The binder covers a surface of excisionase, from Pseudomonadota, that takes in a short loop, the helices on either side of it and a more hydrophobic helical stretch later in the chain. It is a helical minibinder of 84 residues. Every structure and every effect on binding described here comes from calculation, and none has been measured.

Target sequence: MAARFVRIAKFCEDTGYTVSAVETKIARGVWIEGREWILAPDNNRFIDMEGFNRWVAKQHPEVLGPVATA

Starting binder sequence: SNEEEEKEQKRFYFEIRKADYIKAFSKLPKKKREEFEKFLKTVTEEELNEINREINSHGKVSPEEEEKIFSKTMKRILKKRKKQ

In the starting model, the binder's first helix lays Phe12, Tyr13, Ile16 and Ala19 against a target patch that includes Phe52, Val56, His60, Val63 and Leu64. Binder Arg17, Asp20 and Asn52 meet the target loop running from Gly16 to Thr18, while binder Asn56, Lys60, Val61 and Glu66 gather around the start of the target helix that follows. Each variant alters the running best, initially this design, and its changes are carried forward only if it ranks higher.

The first variant combines p.Ile16Glu, p.Asp20Asn, p.Lys27Tyr and p.Ile55Trp, and computed binding goes down sharply. No reliable complex emerges, so only the original contacts can guide interpretation. Binder Ile16 rests on target Tyr17 and Val56, where glutamate would bring charge into a hydrophobic contact. Binder Asp20 hydrogen-bonds to target Tyr17 and forms a salt bridge with target Lys25, which neutral asparagine cannot maintain.

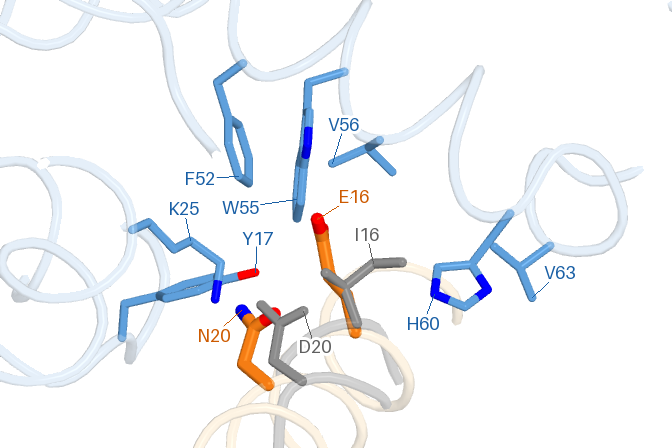
The changes p.Asp20Asn and p.Ile16Glu are overlaid on the earlier pose near target Tyr17, Lys25 and Val56, with old side chains gray, new ones orange and target residues blue. In every panel, a dashed line is a polar contact in that particular model; the description keeps to bonds found in a majority of the models.

With p.Tyr13Phe, p.Arg17Lys, p.Asn52Asp and p.Asn56Asp, the design is a much poorer predicted binder and cannot be placed with confidence. Binder Arg17 and Asn52 both hydrogen-bond to the backbone of target Gly16. Lysine keeps the charge of arginine but lacks its flat guanidinium group, and aspartate cannot donate a hydrogen bond as asparagine does. These seemingly mild exchanges may therefore loosen the hold on the loop.

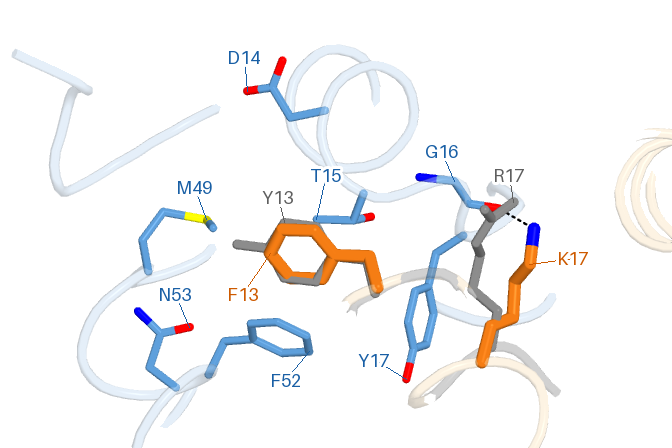
The changes p.Tyr13Phe and p.Arg17Lys are shown beside target Thr15, Gly16, Tyr17 and Phe52.

The combination of p.Asn52Gln, p.Ile55Thr and p.Glu66His ranks lower, with an uncertain binding mode. All three original residues touch target Thr18: binder Asn52 and Ile55 by packing, and Glu66 through a hydrogen bond. A longer amide, a smaller branched side chain and the loss of a carboxylate could each disturb that arrangement.

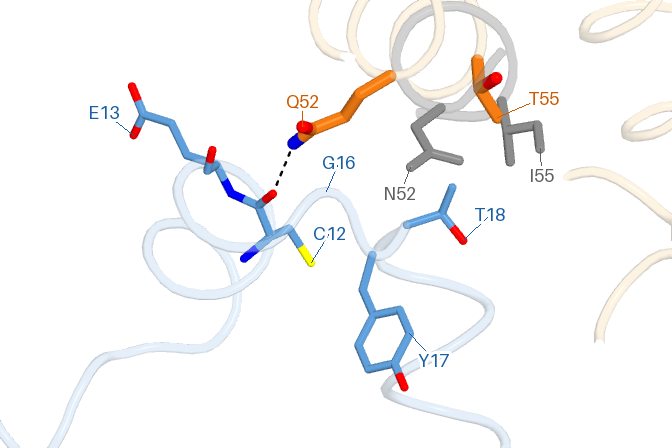
The changes p.Asn52Gln and p.Ile55Thr appear with target Gly16, Tyr17 and Thr18.

Pairing p.Ala19Asn with p.Asp20Asn is strongly disfavored by the calculation, which finds no dependable pose. The small binder Ala19, lying against target His60, becomes larger and polar, and the charge facing target Lys25 is removed again. Losing that salt bridge is a plausible cause shared with the first variant.

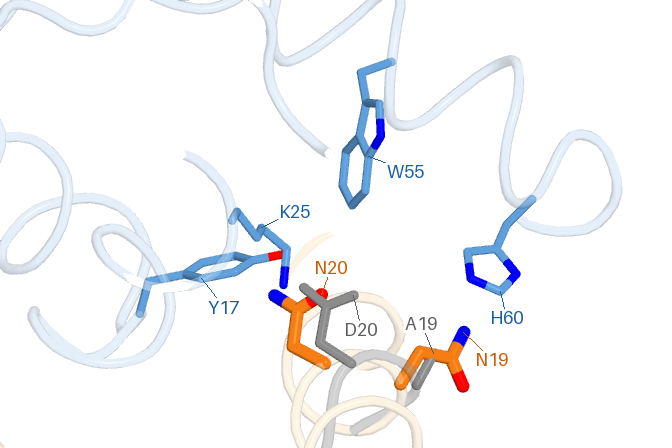
Overlaid on the earlier pose, p.Asp20Asn and p.Ala19Asn are shown near target Tyr17, Lys25 and His60.

Next come p.Val61Tyr and p.Ser62Asp, and the modelled interaction gets weaker. Binder Val61 hydrogen-bonds to target Ser20 through its backbone, and binder Ser62 has no consistent partner. Because a backbone bond could survive a new side chain, the contacts do not explain the loss, and the variant's placement is too uncertain to help.

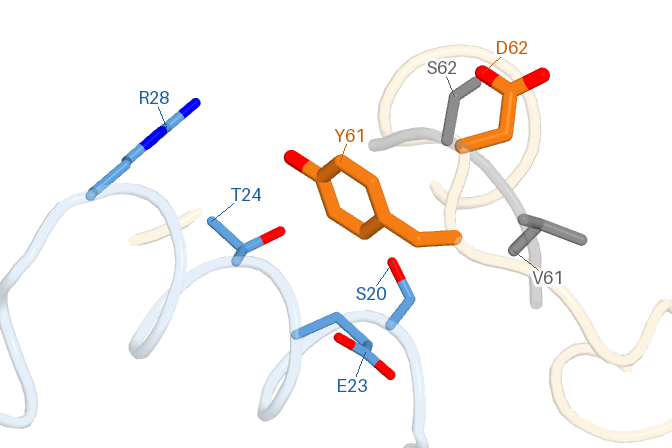
The changes p.Val61Tyr and p.Ser62Asp are superimposed on the earlier pose by target Ser20, Glu23 and Thr24.

A variant carrying p.Arg17Ser, p.Asp20Gln, p.Asn52Leu and p.Lys60Asn ranks far lower and yields no trustworthy complex. Serine is much shorter than the arginine that reaches target Gly16, leucine has no polar group to bond there, and glutamine offers target Lys25 no opposing charge. Removing the positive charge of binder Lys60 from near target Arg45 might be expected to help, but any benefit is hidden.

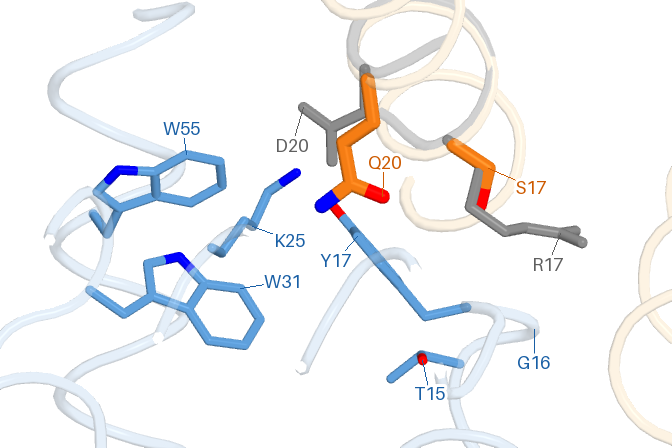
The changes p.Asp20Gln and p.Arg17Ser are laid onto the earlier pose with target Gly16, Tyr17 and Lys25.

When p.Ile16Val accompanies p.Arg17Ser, computed binding falls steeply and the pose becomes unreliable. Both changes shorten binder side chains that lie against target Tyr17. Valine probably also covers less of target Val56, while serine is unlikely to preserve the bond to target Gly16.

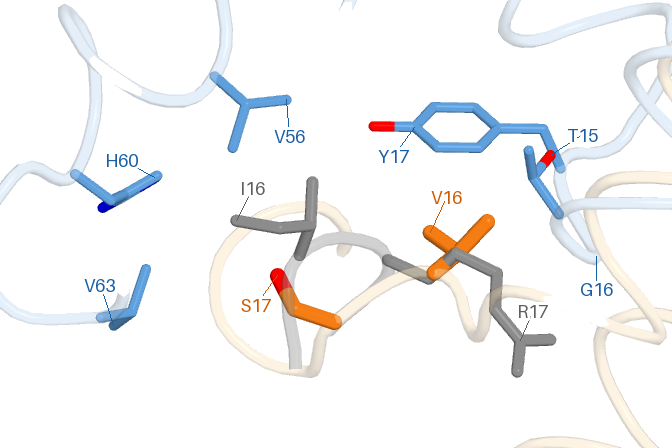
Placed on the earlier pose, p.Arg17Ser and p.Ile16Val are seen with target Gly16, Tyr17 and Val56.

The changes p.Phe12Trp, p.Arg17Leu and p.Val61Ser together give a far poorer predicted binder, without a settled orientation. Binder Phe12 sits against target Val56, Val63 and Leu64, where a larger ring system may not fit. Leucine at binder position 17 could still offer packing, but its side chain cannot hydrogen-bond to target Gly16.

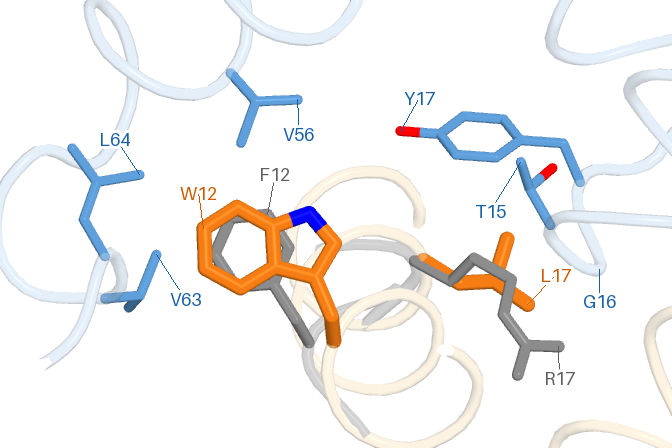
The changes p.Arg17Leu and p.Phe12Trp are overlaid on the earlier pose near target Gly16, Tyr17, Val63 and Leu64.

For p.Tyr21Phe, p.Lys60Ala and p.Glu66Asp, computed binding goes down and no convincing complex is obtained. Binder Tyr21 only grazes target Thr18, so the other changes are likelier causes. Alanine probably gives up the packing of binder Lys60 on target Glu23, and aspartate may be too short for the hydrogen bonds that binder Glu66 makes to target Thr18 and Ser20.

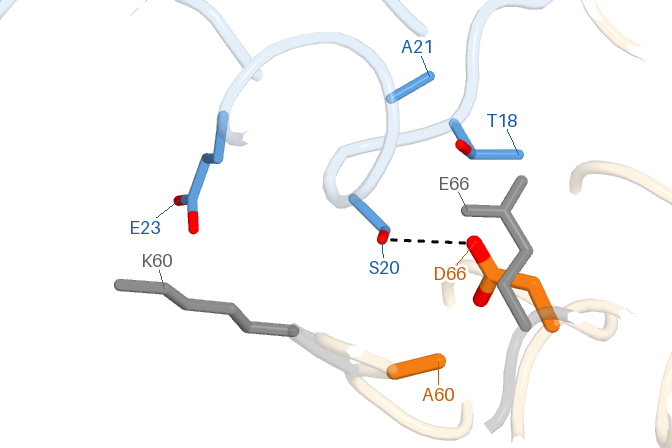
The changes p.Glu66Asp and p.Lys60Ala are drawn with target Thr18, Ser20 and Glu23.

Introducing p.Phe12Ile, p.Arg17Val, p.Asn56Thr and p.Pro63Ser makes the modelled interaction much weaker and leaves its geometry in doubt. The binder loses an aromatic ring from the hydrophobic patch, the arginine that bonds to target Gly16 and the amide that bonds to the backbone of target Val19. Any of these could matter more than binder Pro63, which only brushes target Thr24.

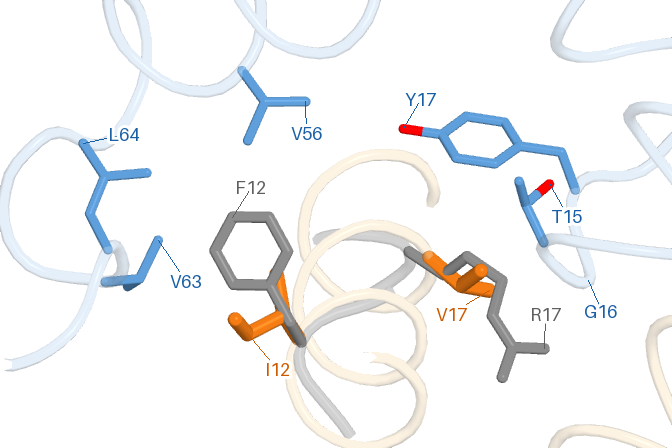
The changes p.Phe12Ile and p.Arg17Val are set on the earlier pose beside target Gly16, Tyr17, Val56 and Leu64.

The pair p.Gln9Arg and p.Asn56Asp is favored by the calculation and becomes the running best. Binder Arg9 makes only a glancing contact with target Ala2. Binder Asp56 keeps the hydrogen bond to the backbone of target Val19 and now packs against target Thr18 and Val19, while the backbone of binder Gly59 gains a bond to target Ser20.

Target Val19 begins a helix, where exposed backbone NH groups and the helix dipole suit a negative charge. Aspartate probably caps this helix, although its effect is not separated from that of binder Arg9. The same aspartate is present in the second variant, whose loss may thus stem from the accompanying changes.

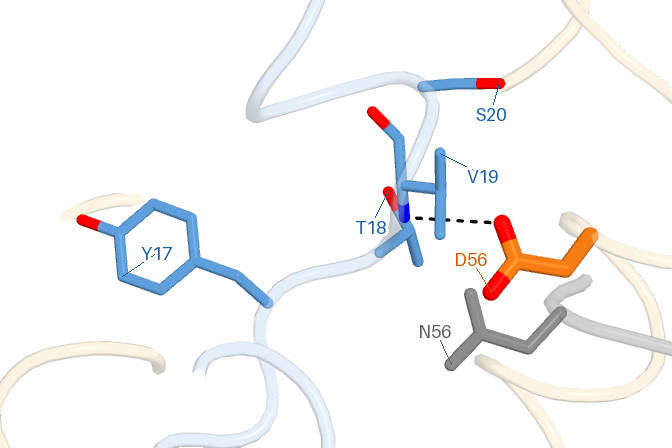
The change p.Asn56Asp is shown with target Thr18, Val19 and Ser20.

Adding p.Ile16Met, p.Ala19Leu, p.Tyr21Leu and p.Lys60Tyr gives a better predicted binder, which takes over as the running best. Binder Leu19 retains the contact with target His60 and reaches target Val63, which binder position 16 ceases to touch as methionine stays on target Val56. Binder Tyr60 keeps the packing on target Glu23, extends it to target Ser20 and hydrogen-bonds to target Thr24.

Binder Leu21 has no lasting contact, and binder Asp20 no longer packs on target Tyr17. The added reach of Leu19 and Tyr60 plausibly outweighs these losses, but no single change can be credited.

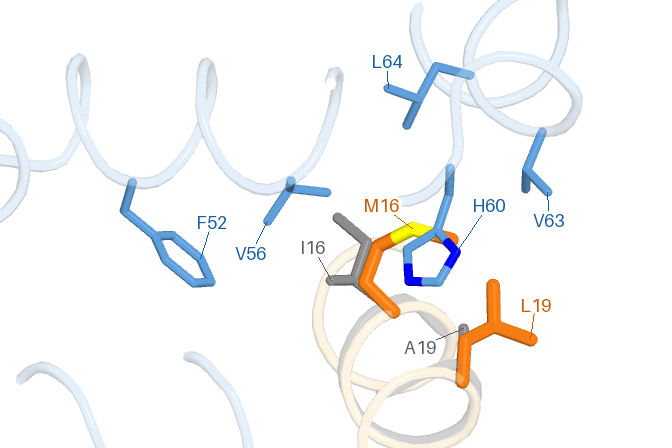
The changes p.Ile16Met and p.Ala19Leu are shown against target Val56, His60 and Val63.

With p.Glu8Asp, p.Phe14Leu, p.Asp20Glu and p.Asp56Ser, computed binding drops heavily and the complex is poorly defined. Glutamate preserves the charge at binder position 20, but its extra length may misalign the bonds to target Tyr17 and Lys25. Serine removes the negative charge from the helix start at target Val19. The other two binder positions have little or no contact to lose.

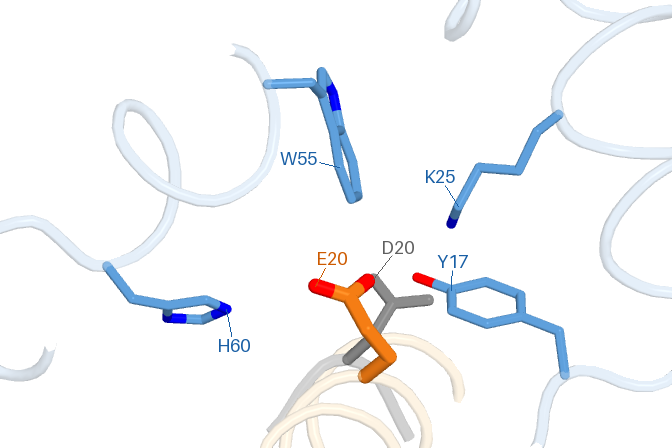
The change p.Asp20Glu is overlaid on the earlier pose near target Tyr17 and Lys25.

Combining p.Phe12Trp with p.Leu19Phe is heavily disfavored by the calculation. Binder Trp12 contacts target Val67 instead of Leu64, and binder Phe19 merely skims target His60, whereas leucine packs against both His60 and Val63. The larger side chains thus make poorer contact with the patch, which suggests that shape matters more here than hydrophobic bulk.

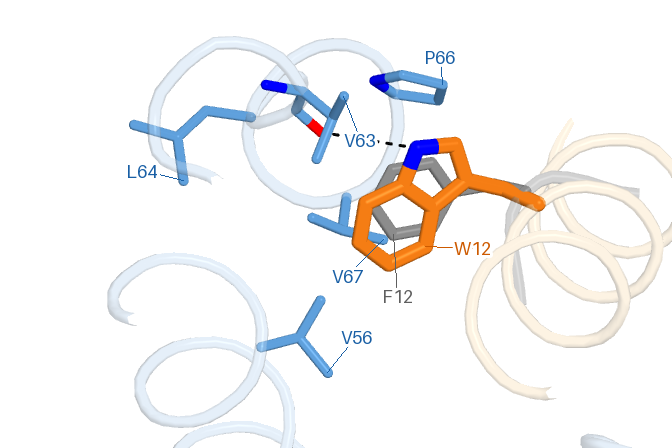
The change p.Phe12Trp is drawn with target Val63, Leu64 and Val67.

The variant bearing p.Tyr13Phe, p.Phe14Leu, p.Asn52Gln and p.Glu66Gln ranks much lower, with no reliable placement. In the running best, binder Tyr13 packs against target Thr15, Met49, Phe52 and Asn53 and hydrogen-bonds to Asn53, an interaction that the loss of its hydroxyl would probably abolish. The two glutamines alter length or charge in the binder residues that bond to target Gly16 and Thr18.

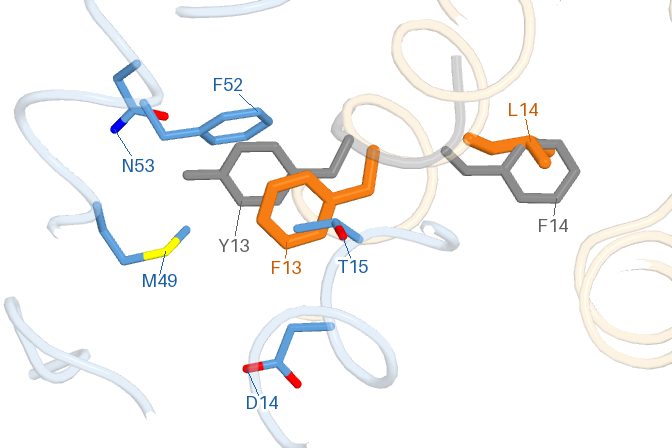
The changes p.Tyr13Phe and p.Phe14Leu are superimposed on the earlier pose with target Thr15, Met49, Phe52 and Asn53.

After p.Phe14Leu, p.Asp56Phe and p.Val61Gln, the modelled interaction is far weaker and no credible pose remains. Phenylalanine at binder position 56 puts a bulky ring where a carboxylate accepts a hydrogen bond from target Val19, a likely source of the loss. However, p.Phe14Leu is now common to three steep declines, so the light contact of binder Phe14 with target Thr15 may understate its role.

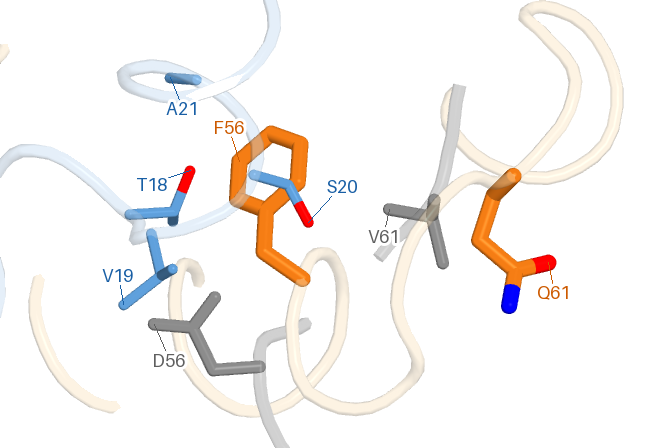
Laid onto the earlier pose, p.Asp56Phe and p.Val61Gln appear beside target Thr18, Val19 and Ser20.

With p.Lys38Glu, p.Thr42Ile and p.Lys82Ala, computed binding goes up, and this variant becomes the running best. These positions, in the binder's second and fourth helices, have no persistent contact with the target before or after. The contacts therefore do not explain the gain, which might reflect the binder's fold or its reduced positive charge.

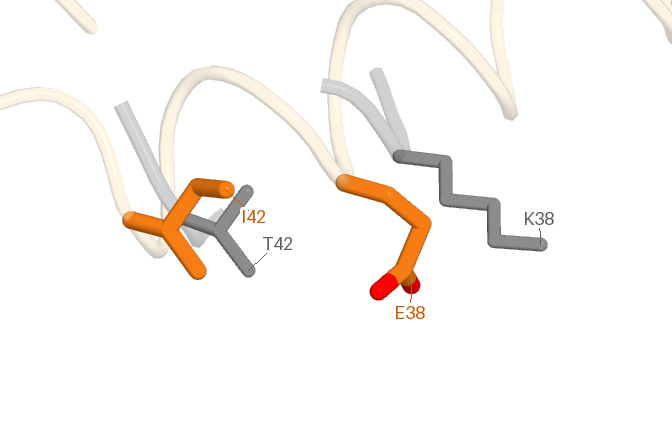
The changes p.Lys38Glu and p.Thr42Ile are shown, with no target residue close enough to be drawn.

The set p.Arg17Leu, p.Lys23His and p.Glu66His produces a much poorer predicted binder whose orientation is unresolved. Each change replaces a charged binder residue that forms a hydrogen bond: Arg17 to the backbone of target Gly16, Lys23 to that of target Gln59, and Glu66 to target Thr18. Leucine cannot make such a bond, and histidine may lack the necessary reach or geometry.

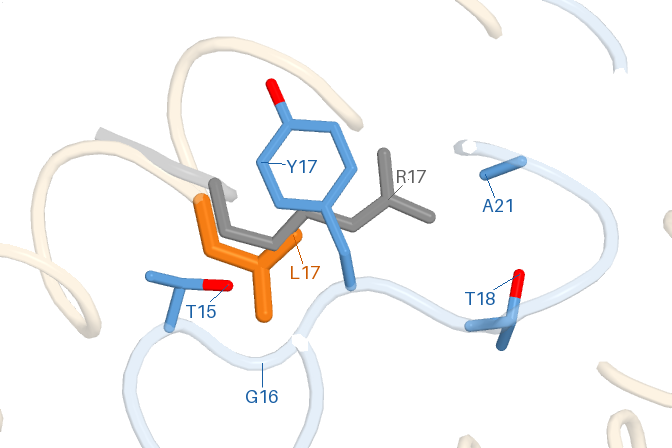
The change p.Arg17Leu is overlaid on the earlier pose near target Thr15, Gly16 and Tyr17.

The best design overall carries p.Gln9Arg, p.Ile16Met, p.Ala19Leu, p.Tyr21Leu, p.Lys38Glu, p.Thr42Ile, p.Asn56Asp, p.Lys60Tyr and p.Lys82Ala. It ranks far higher than the starting design, and its interface is predicted with confidence.

Final binder sequence: SNEEEEKERKRFYFEMRKLDLIKAFSKLPKKKREEFEEFLKIVTEEELNEINREIDSHGYVSPEEEEKIFSKTMKRILKKRAKQ

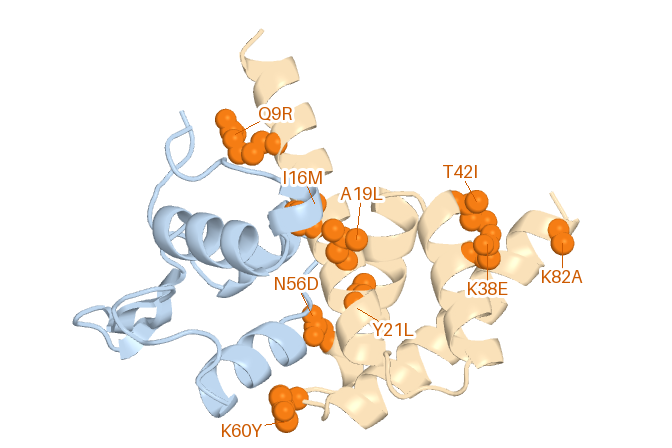
The whole final complex is shown with the target pale blue, the binder pale orange and the side chains that differ from the start as orange spheres.

Because changes always come in groups, the preferences at individual positions remain inferences. At the target loop, the predictions favor precisely placed polar groups: binder Arg17 and Asn52 for the backbone of target Gly16, and binder Glu66, with Ile55 packing alongside, for target Thr18. Along the next helix they favor binder Asp56 at the backbone of target Val19 and Ser20, binder Tyr60 reaching target Thr24, and binder Asp20 opposite target Lys25.

On the hydrophobic patch, the predictions favor a close fit, with binder Phe12 on target Leu64, Met16 on target Val56, and Leu19 on target His60 and Val63. Binder Tyr13 supplies both a ring for target Phe52 and a hydroxyl for target Asn53. They argue against putting charge or larger aromatic groups into this patch and against replacing binder Arg17, Asp20, Asn52 or Glu66, since every variant that does so ranks lower, even when the substitute is chemically similar.